The target is the YbaK/EbsC family protein from Hydrogenophaga sp., and the binder is a 65-residue minibinder.

Target sequence: MNAPARYHDLIDYLSFLGARFDIDVPPSQQWRTGARSGGGEAERMPVIAAASLLVKPLPGDIYVLVVVPAGRSPTDRDLQVEFGQFRRASRDEVLTISAGVALEALPPFGWPYLPGVAKVVVDREIVEAQLVVFNAATLDHKMFMTGREFKAALGAFEPLGASSPLA

Starting binder sequence: MSEYSLRLITKERFEVESKKFLYLMKKYKGSETARKAKEALKEVIRRFENGGIKAYNLEELKRLV

This is the structural model for those sequences.
């Protein structure tokens, strides 16, 4: 078994919650290379890739998990509006908090999966997504969840820009 | 009671958040982490009952704590 322990922990956690997910292969008509729907692209469920980062509002020792579309990292201004004074967690901090998960593989779940991370803030594009894909605590595996299942498994979260009326 | 605790009172939030505590109790059985999770869950159940909202897993949770 070559999968890291945190990948197995994620599977165990989401399964315990009763969440549904798919590993590496999307739940329905997501097409692989060379296999295309002949009936048209409308049969595909659009997928959005999510990436995670950890932010530390200052002063204090609270970490917040920020979930955004992959490739659209929030600017420092965006984060300043949201959190006031803050800094981004270093790669070493992420490894410590996650017990060995690289920043690029950090899945979008807080406590209790990430023990020190009680607050989760989610970009509205992810909140509204029909299908979400993210790294499953390892770069070797991706996890797919419907937007409904993802939000249900998160439970408590806030949309990015909740402190601003029209973020 | 904190405003965060009041947000946990909704039926849907209670049902998901209670499973998070049960996960810790099961995964770390016999540890201080599991003991603290059990104590926190008792408090969450108490607050939820005082709010008068029913949840489908409430009687099961009460048997576990």
């Amino acid at each position: 078994m070559n999968a890291p322990a945190r990948y197995h922990d994620l599977i165990d956690y989401l399964s315990f919650l009763g969440a549904r997910f798919d590993i590496d292969v999307p739940p329905s008509q997501q097409w692989r290379t060379g296999a295309r729907s002949g009936g048209g692209e409308a049969e595909r469920m659009p997928v959005i890739a999510a990436a995670s980062l950890l932010v530390k509002p200052l002063p204090g020792d609270i970490y917040v998990l920020v979930v955004v579309p992959a490739g659209r990292s929030p600017t420092d201004r965006d984060l300043q509006v949201e959190f006031g004074q803050f800094r981004r967690a270093s790669r070493d901090e992420v490894l410590t908090i996650s017990a060995g998960v690289a920043l690029e593989a950090l899945p979008p779940f807080g406590w209790p999966y990430l023990p020190g991370v009680a607050k989760v803030v989610v970009d509205r594009e992810i909140v509204e997504a029909q299908l979400v894909v993210f790294n499953a605590a390892t770069l070797d595996h991706k996890m797919f969840m419907t937007g409904r299942e993802f939000k249900a498994a998160l439970g408590a979260f806030e949309p990015l820009g909740a402190s601003s009326p029209l973020a | 009671m904190s405003e965060y605790s009041l947000r946990l009172i909704t039926k849907e939030r209670f049902e998901v958040e209670s499973k998070k505590f049960l996960y810790l109790m099961k995964k770390y059985k016999g540890s201080e982490t599991a003991r603290k999770a059990k104590e926190a869950l008792k408090e969450v159940i108490r607050r939820f009952e005082n709010g008068g909202i029913k949840a489908y897993n409430l009687e099961e949770l009460k048997r576990l704590v």

Nothing here has been measured in a lab: the structures are computed, and each mutation's effect is called from how favorably a structure prediction model rates the interface.

### K20Q and K27R

Both mutations fall on the binder's first helix. In the starting design, K20 lies against the target's W111 and P112 and hydrogen-bonds to the backbone of the target's L154, while K27 forms a salt bridge with the target's D9.

Flagging K20Q plus K27R: binding is probably indistinguishable from the starting design, which stays the current lead. Q20 keeps its place against W111 and P112 but now hydrogen-bonds to the target's Y13 instead of the L154 backbone. R27 keeps the salt bridge with D9. The likely reason for the tie is that arginine preserves the positive charge and glutamine is still long and polar enough to find a partner.

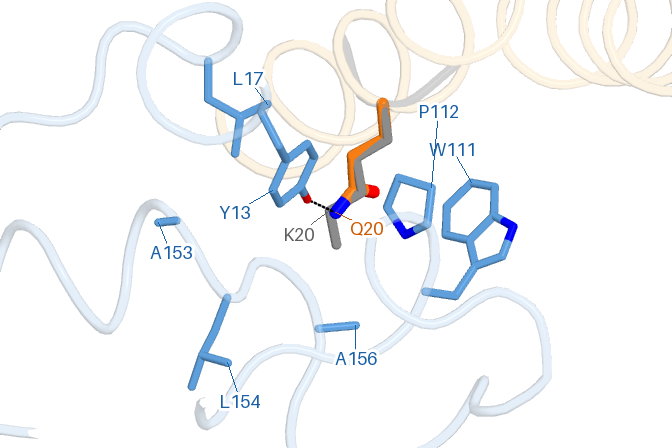
Close-up of K20Q near target residues Y13, W111, P112 and L154, with the old side chain gray, the new one orange and the target's residues blue. The close-ups each come from a single predicted structure, whose polar contacts are dashed; the description keeps to bonds found in a majority of the models.

### K19H and K26V

K19, also on the first helix, packs against the target's L17 and hydrogen-bonds to its backbone. One helical turn or so further on, K26 rests against the target's F16.

A note on K19H with K26V: the pair is predicted to weaken affinity for the target greatly, so the current lead is unchanged. The model no longer settles on a reliable placement for the binder, which leaves no new contacts to interpret. Both replacements are shorter than lysine, and that lost reach may matter, but the two changes can't be separated here.

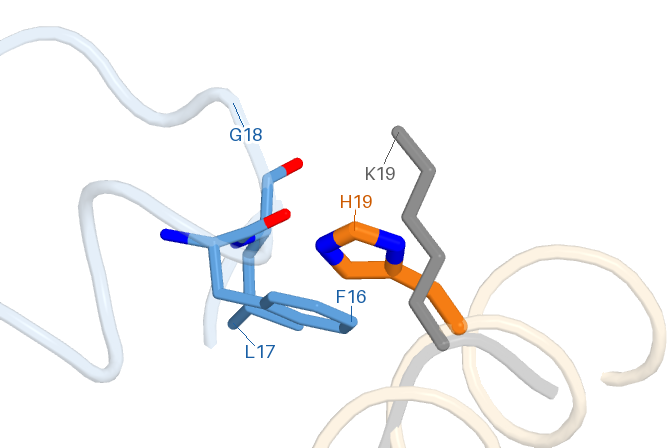
Close-up of K19H, laid onto the earlier design's pose, near the target's F16 and L17.

### Y4L and K19R

Y4 sits in the binder's N-terminal loop and only grazes the target's A156. K19 has the L17 contacts just described.

With Y4L and K19R, this binder is predicted to grip the target worse, and the current lead stands. L4 makes no lasting contact with the target. R19 still hydrogen-bonds to the target's backbone, but at F16 rather than L17, and its packing on L17 is gone. Arginine keeps lysine's charge, so charge alone probably isn't all that position 19 supplies, though the loss of Y4 may share the blame.

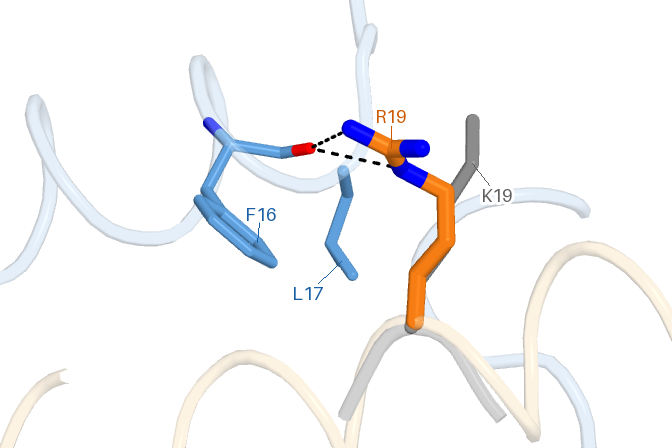
Close-up of K19R near the target's F16 and L17.

### E17S and F21W

E17 and F21 are both on the first helix. E17 makes marginal contact with the target's L154, G155 and A156, while F21 packs against the target's W111.

Owing to E17S and F21W, the complex is predicted to weaken, so neither mutation is carried forward. S17 loses its slight contact, as a much smaller side chain might. W21 still packs on W111, so the contacts give no clear sign that the larger ring is at fault.

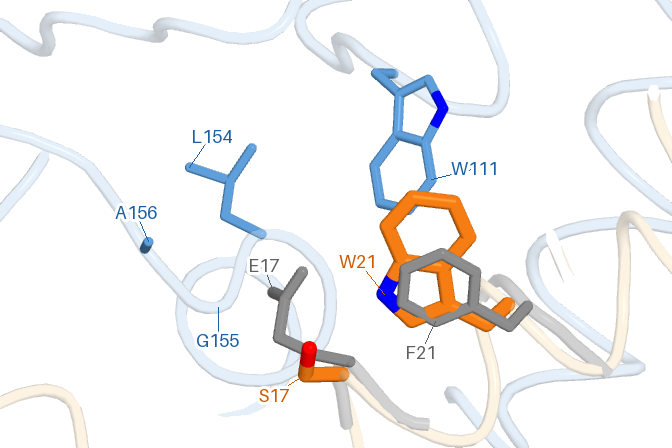
Close-up of E17S and F21W near the target's W111, L154, G155 and A156.

### K19Q and K27E

This design returns to two lysines already met: K19, which holds L17 and its backbone, and K27, which pairs with the target's D9.

Following K19Q and K27E, the complex with the target is predicted to be much less stable, and the current lead is kept. The binder has no dependable modelled position, so the new side chains can't be assigned contacts. K27E is the more obvious suspect, since it would put a negative charge where the lead's positive one meets negatively charged D9.

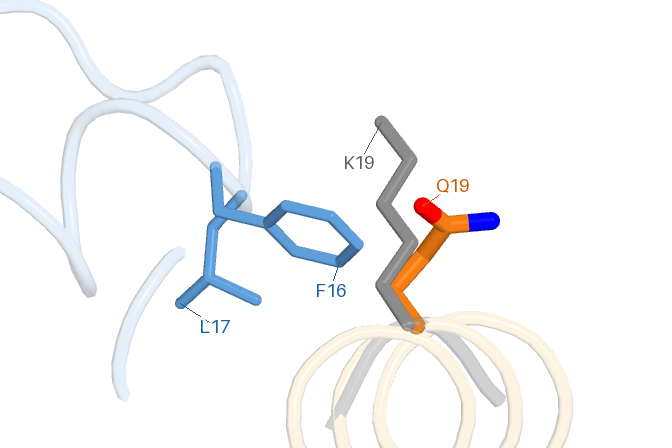
Close-up of K19Q, laid onto the earlier design's pose, near the target's F16 and L17.

### K19T and K27L

The same two positions change again, this time to a short polar residue at 19 and a greasy one at 27. The contacts at stake are again those with L17 and D9.

For the binder in complex with the target, the K19T, K27L variant is predicted to be a strongly affinity-reducing change, and it is set aside. Again the prediction gives no trustworthy pose. Leucine can't form a salt bridge with D9, which plausibly contributes, but K19T came along with it.

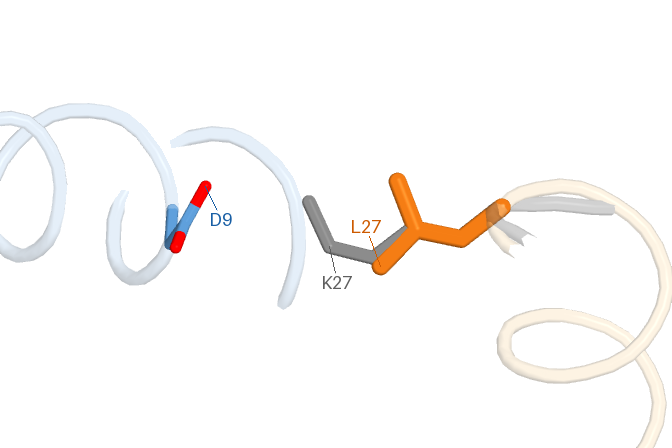
Close-up of K27L, laid onto the earlier design's pose, near the target's D9.

### K20E and L24Y

K20 and L24 are neighbors on one face of the first helix, and both pack on the target's W111 and P112. K20 adds its hydrogen bond to the L154 backbone.

Flagging K20E with L24Y: binding is probably far looser than in the current lead, which remains in place. The interface can't be modelled with confidence. K20E reverses a charge and L24Y adds bulk and a hydroxyl at a greasy contact; either could be responsible, and nothing here tells them apart.

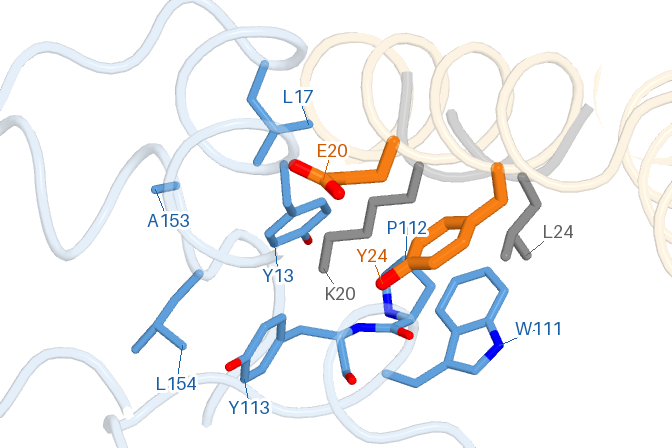
Close-up of K20E and L24Y, laid onto the earlier design's pose, near the target's W111, P112 and L154.

### K19T and F21M

K19T returns with a different partner. F21, as before, packs on the target's W111.

A note on K19T with F21M: affinity for the target is predicted to weaken, and the current lead holds. This time the complex keeps a readable pose. T19 touches the target's F16 and L17 but lacks the backbone hydrogen bond, and M21 still packs on W111. The missing hydrogen bond is a reasonable explanation, although giving up phenylalanine's aromatic ring opposite a tryptophan could also cost something.

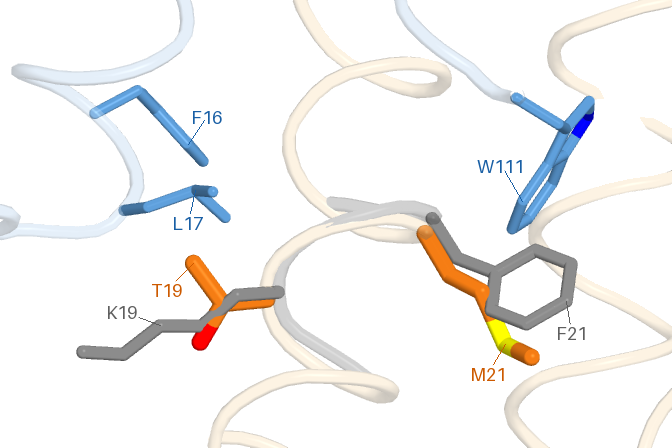
Close-up of K19T and F21M near the target's F16, L17 and W111.

### R7K and K20I

R7, in the N-terminal loop, has no steady contact with the target. K20 has its packing on W111 and P112 and its hydrogen bond to the L154 backbone.

With R7K and K20I, this binder is predicted to grip the target far worse, so both positions stay as they were. No convincing pose comes out. R7K keeps its charge at a site away from the interface, so suspicion falls on K20I: isoleucine can pack, but its side chain can't hydrogen-bond.

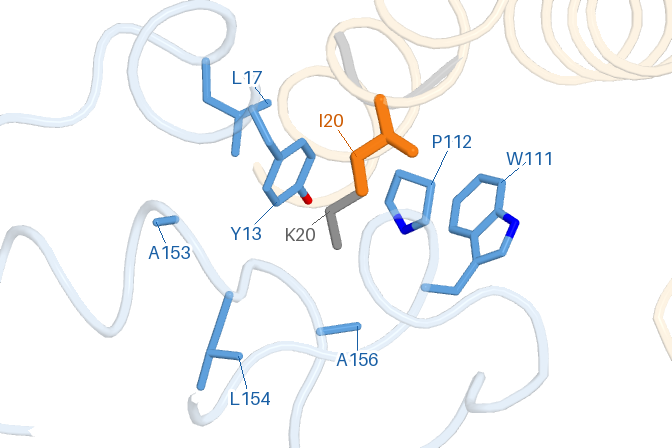
Close-up of K20I, laid onto the earlier design's pose, near the target's W111, P112 and L154.

### E17S and K27N

E17S is tried again, now beside K27N. E17 has only its marginal contacts around G155, while K27 holds its salt bridge with D9.

Owing to E17S and K27N, the complex is predicted to weaken severely, and the current lead is retained. The model can't place this binder reliably. E17S kept a readable pose when paired with F21W, so the larger loss here may come mostly from K27N, which swaps a charged side chain for a shorter, neutral one.

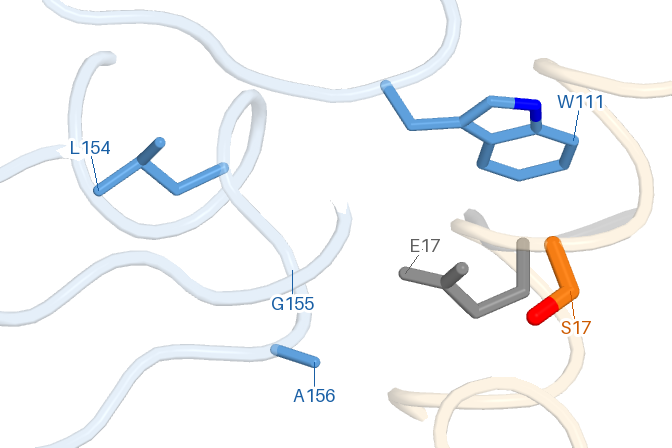
Close-up of E17S, laid onto the earlier design's pose, near the target's L154, G155 and A156.

### Y4M and K62I

Here one mutation is in the N-terminal loop and the other on the third helix. Y4 only brushes the target's A156, and K62 has no steady contact with the target.

Following Y4M and K62I, the complex with the target is predicted to be far more stable, and this design becomes the current lead, with both mutations carried forward. M4 now packs on the target's P159, and I62 packs on W111. Elsewhere, the binder's S2 gains a hydrogen bond to the target's E158, although the binder's E59 also comes near that residue, like charge to like. The gain probably reflects new nonpolar contact in two places, but the pair doesn't show how much each contributes.

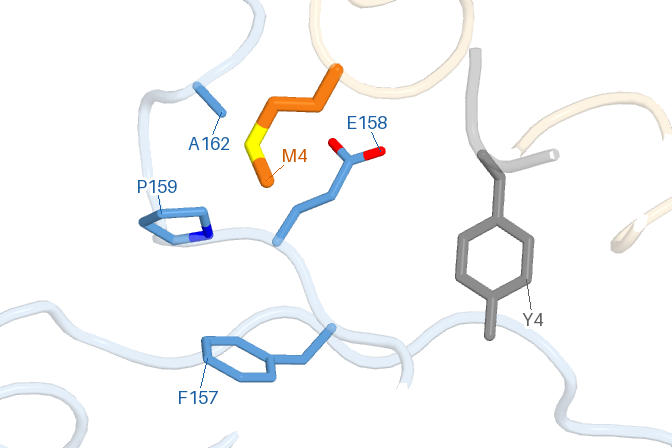
Close-up of Y4M, with the old binder laid onto the new pose, near the target's F157, E158 and P159.

### Y23D and L24I

Y23, on the first helix, packs between the target's Y13 and F16. Beside it, L24 covers W111 and P112.

For the new lead in complex with the target, the Y23D, L24I variant is predicted to be a severely affinity-reducing change, and it goes no further. No dependable pose remains. Y23D is the harsher swap, trading an aromatic ring for a small negative charge opposite two aromatic residues, though L24I may add to the loss.

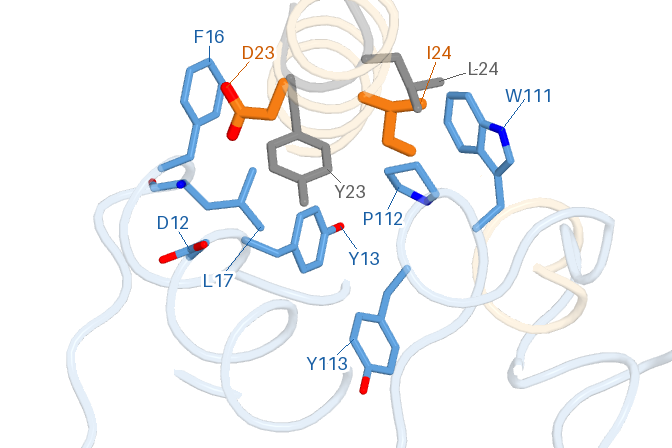
Close-up of Y23D and L24I, laid onto the earlier design's pose, near the target's Y13, F16, W111 and P112.

### S2A and Y23N

S2, near the start of the chain, hydrogen-bonds to the target's E158. Y23 is again the residue against Y13 and F16.

Flagging S2A with Y23N: binding is probably far looser than in the current lead, which is unchanged. The modelled interface is again too uncertain to read. Alanine can't replace serine's side-chain hydrogen bond and asparagine has no aromatic ring, so both changes remove something plausible, and their shares are unknown.

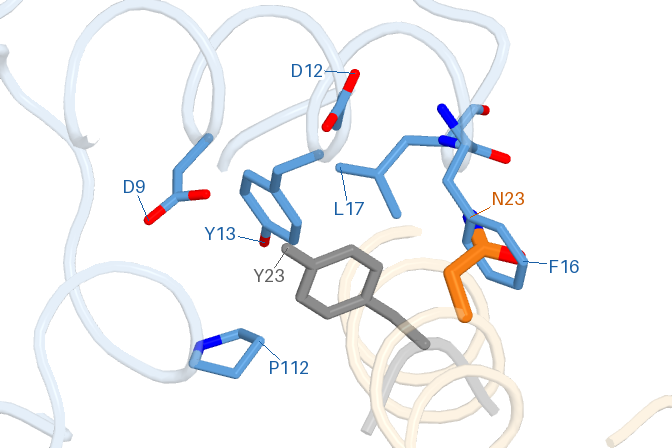
Close-up of Y23N, laid onto the earlier design's pose, near the target's Y13 and F16.

### S2K and Y23W

The same two positions change once more, with a positive charge at 2 and a larger aromatic ring at 23. The starting contacts are the same as in the previous design.

A note on S2K with Y23W: affinity for the target is predicted to stay about as it is, so the current lead keeps S2 and Y23. K2 forms a salt bridge with the target's E158 but also sits close to positively charged K119. W23 still packs on Y13 and F16, reaches P112 and hydrogen-bonds to the target's D12. Meanwhile, M4 loses P159 and E17 loses a hydrogen bond to the A156 backbone. Gains and losses may simply offset each other.

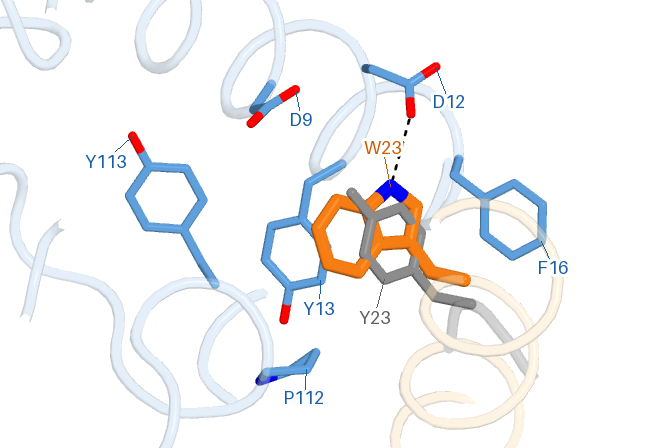
Close-up of Y23W near the target's D12, Y13, F16 and P112.

### M4Y and A55L

M4Y restores the starting design's tyrosine in the loop, where M4 has been packing on P159. A55, on the third helix, has no steady contact with the target.

With M4Y and A55L, this binder is predicted to grip the target better, and it becomes the current lead, carrying both mutations along with K62I. Y4 packs on the target's E158 and P159, and L55 also packs on E158. The binder's R13 trades A156 for F157 and a hydrogen bond to the G155 backbone, while V16 reaches G155. Broader contact along this edge of the target is the likely benefit, with credit shared between the two mutations.

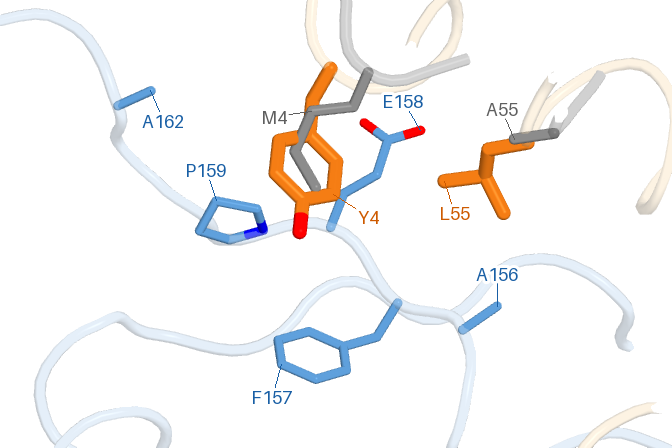
Close-up of M4Y and A55L near the target's E158 and P159.

### R13F and L22F

R13, on the first helix, packs on the target's G155 and F157 and hydrogen-bonds to the G155 backbone. L22 packs on F16.

Owing to R13F and L22F, the complex is predicted to weaken greatly, and the current lead is retained. F13 packs on G155 and A156, and F22 still meets F16, but contacts made by the binder's V16, E17 and L55 disappear. Phenylalanine can't supply arginine's side-chain hydrogen bond, which may be part of the cost; L22F can't be cleared.

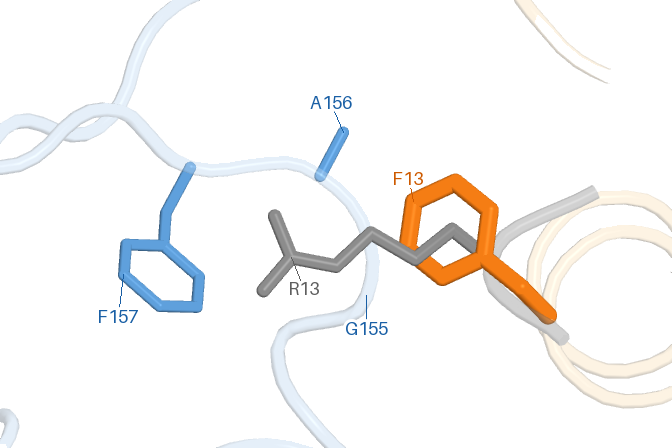
Close-up of R13F near the target's G155, A156 and F157.

### The final design

The best design is the one from M4Y and A55L. It differs from the start only by A55L and K62I, since position 4 is tyrosine again, and it is predicted to bind far better than the start.

Final binder sequence: MSEYSLRLITKERFEVESKKFLYLMKKYKGSETARKAKEALKEVIRRFENGGIKLYNLEELIRLV

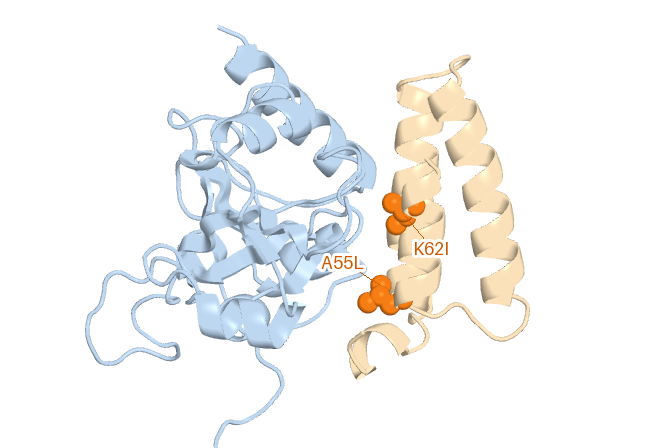
The whole final complex, with the target pale blue, the binder pale orange, and the side chains that differ from the start shown as orange spheres.

### What this target wants from a binder

The predictions favor a first helix that combines greasy contacts with well-placed positive charges. At 27, a positive side chain suits the target's D9: arginine substitutes for lysine without apparent cost, while every design with a negative, greasy or neutral polar residue there fares far worse, always alongside a second mutation. At 19, lysine is the safest choice, as all the replacements come out worse, though never tested alone. Position 20 tolerates glutamine, which is long and polar; designs with glutamate or isoleucine there do badly.

Position 23 calls for an aromatic ring against the target's Y13 and F16. Tryptophan is tolerated in place of tyrosine, whereas the designs with aspartate or asparagine collapse. Leucine at 24 and phenylalanine at 21 serve the W111 surface well, and no tested replacement improves on them, but their partners blur the verdict. The same caution applies to keeping R13 near G155 and F157.

The largest predicted gains come from the binder's edges, where idle positions are put to work. On the third helix, greasy side chains at 55 and 62 reach E158 and W111, while a tyrosine at 4 adds contact with E158 and P159. What to avoid is losing the positive charge opposite D9, losing the ring at 23, or spending a hydrogen bond to the target's backbone on a side chain that can't replace it.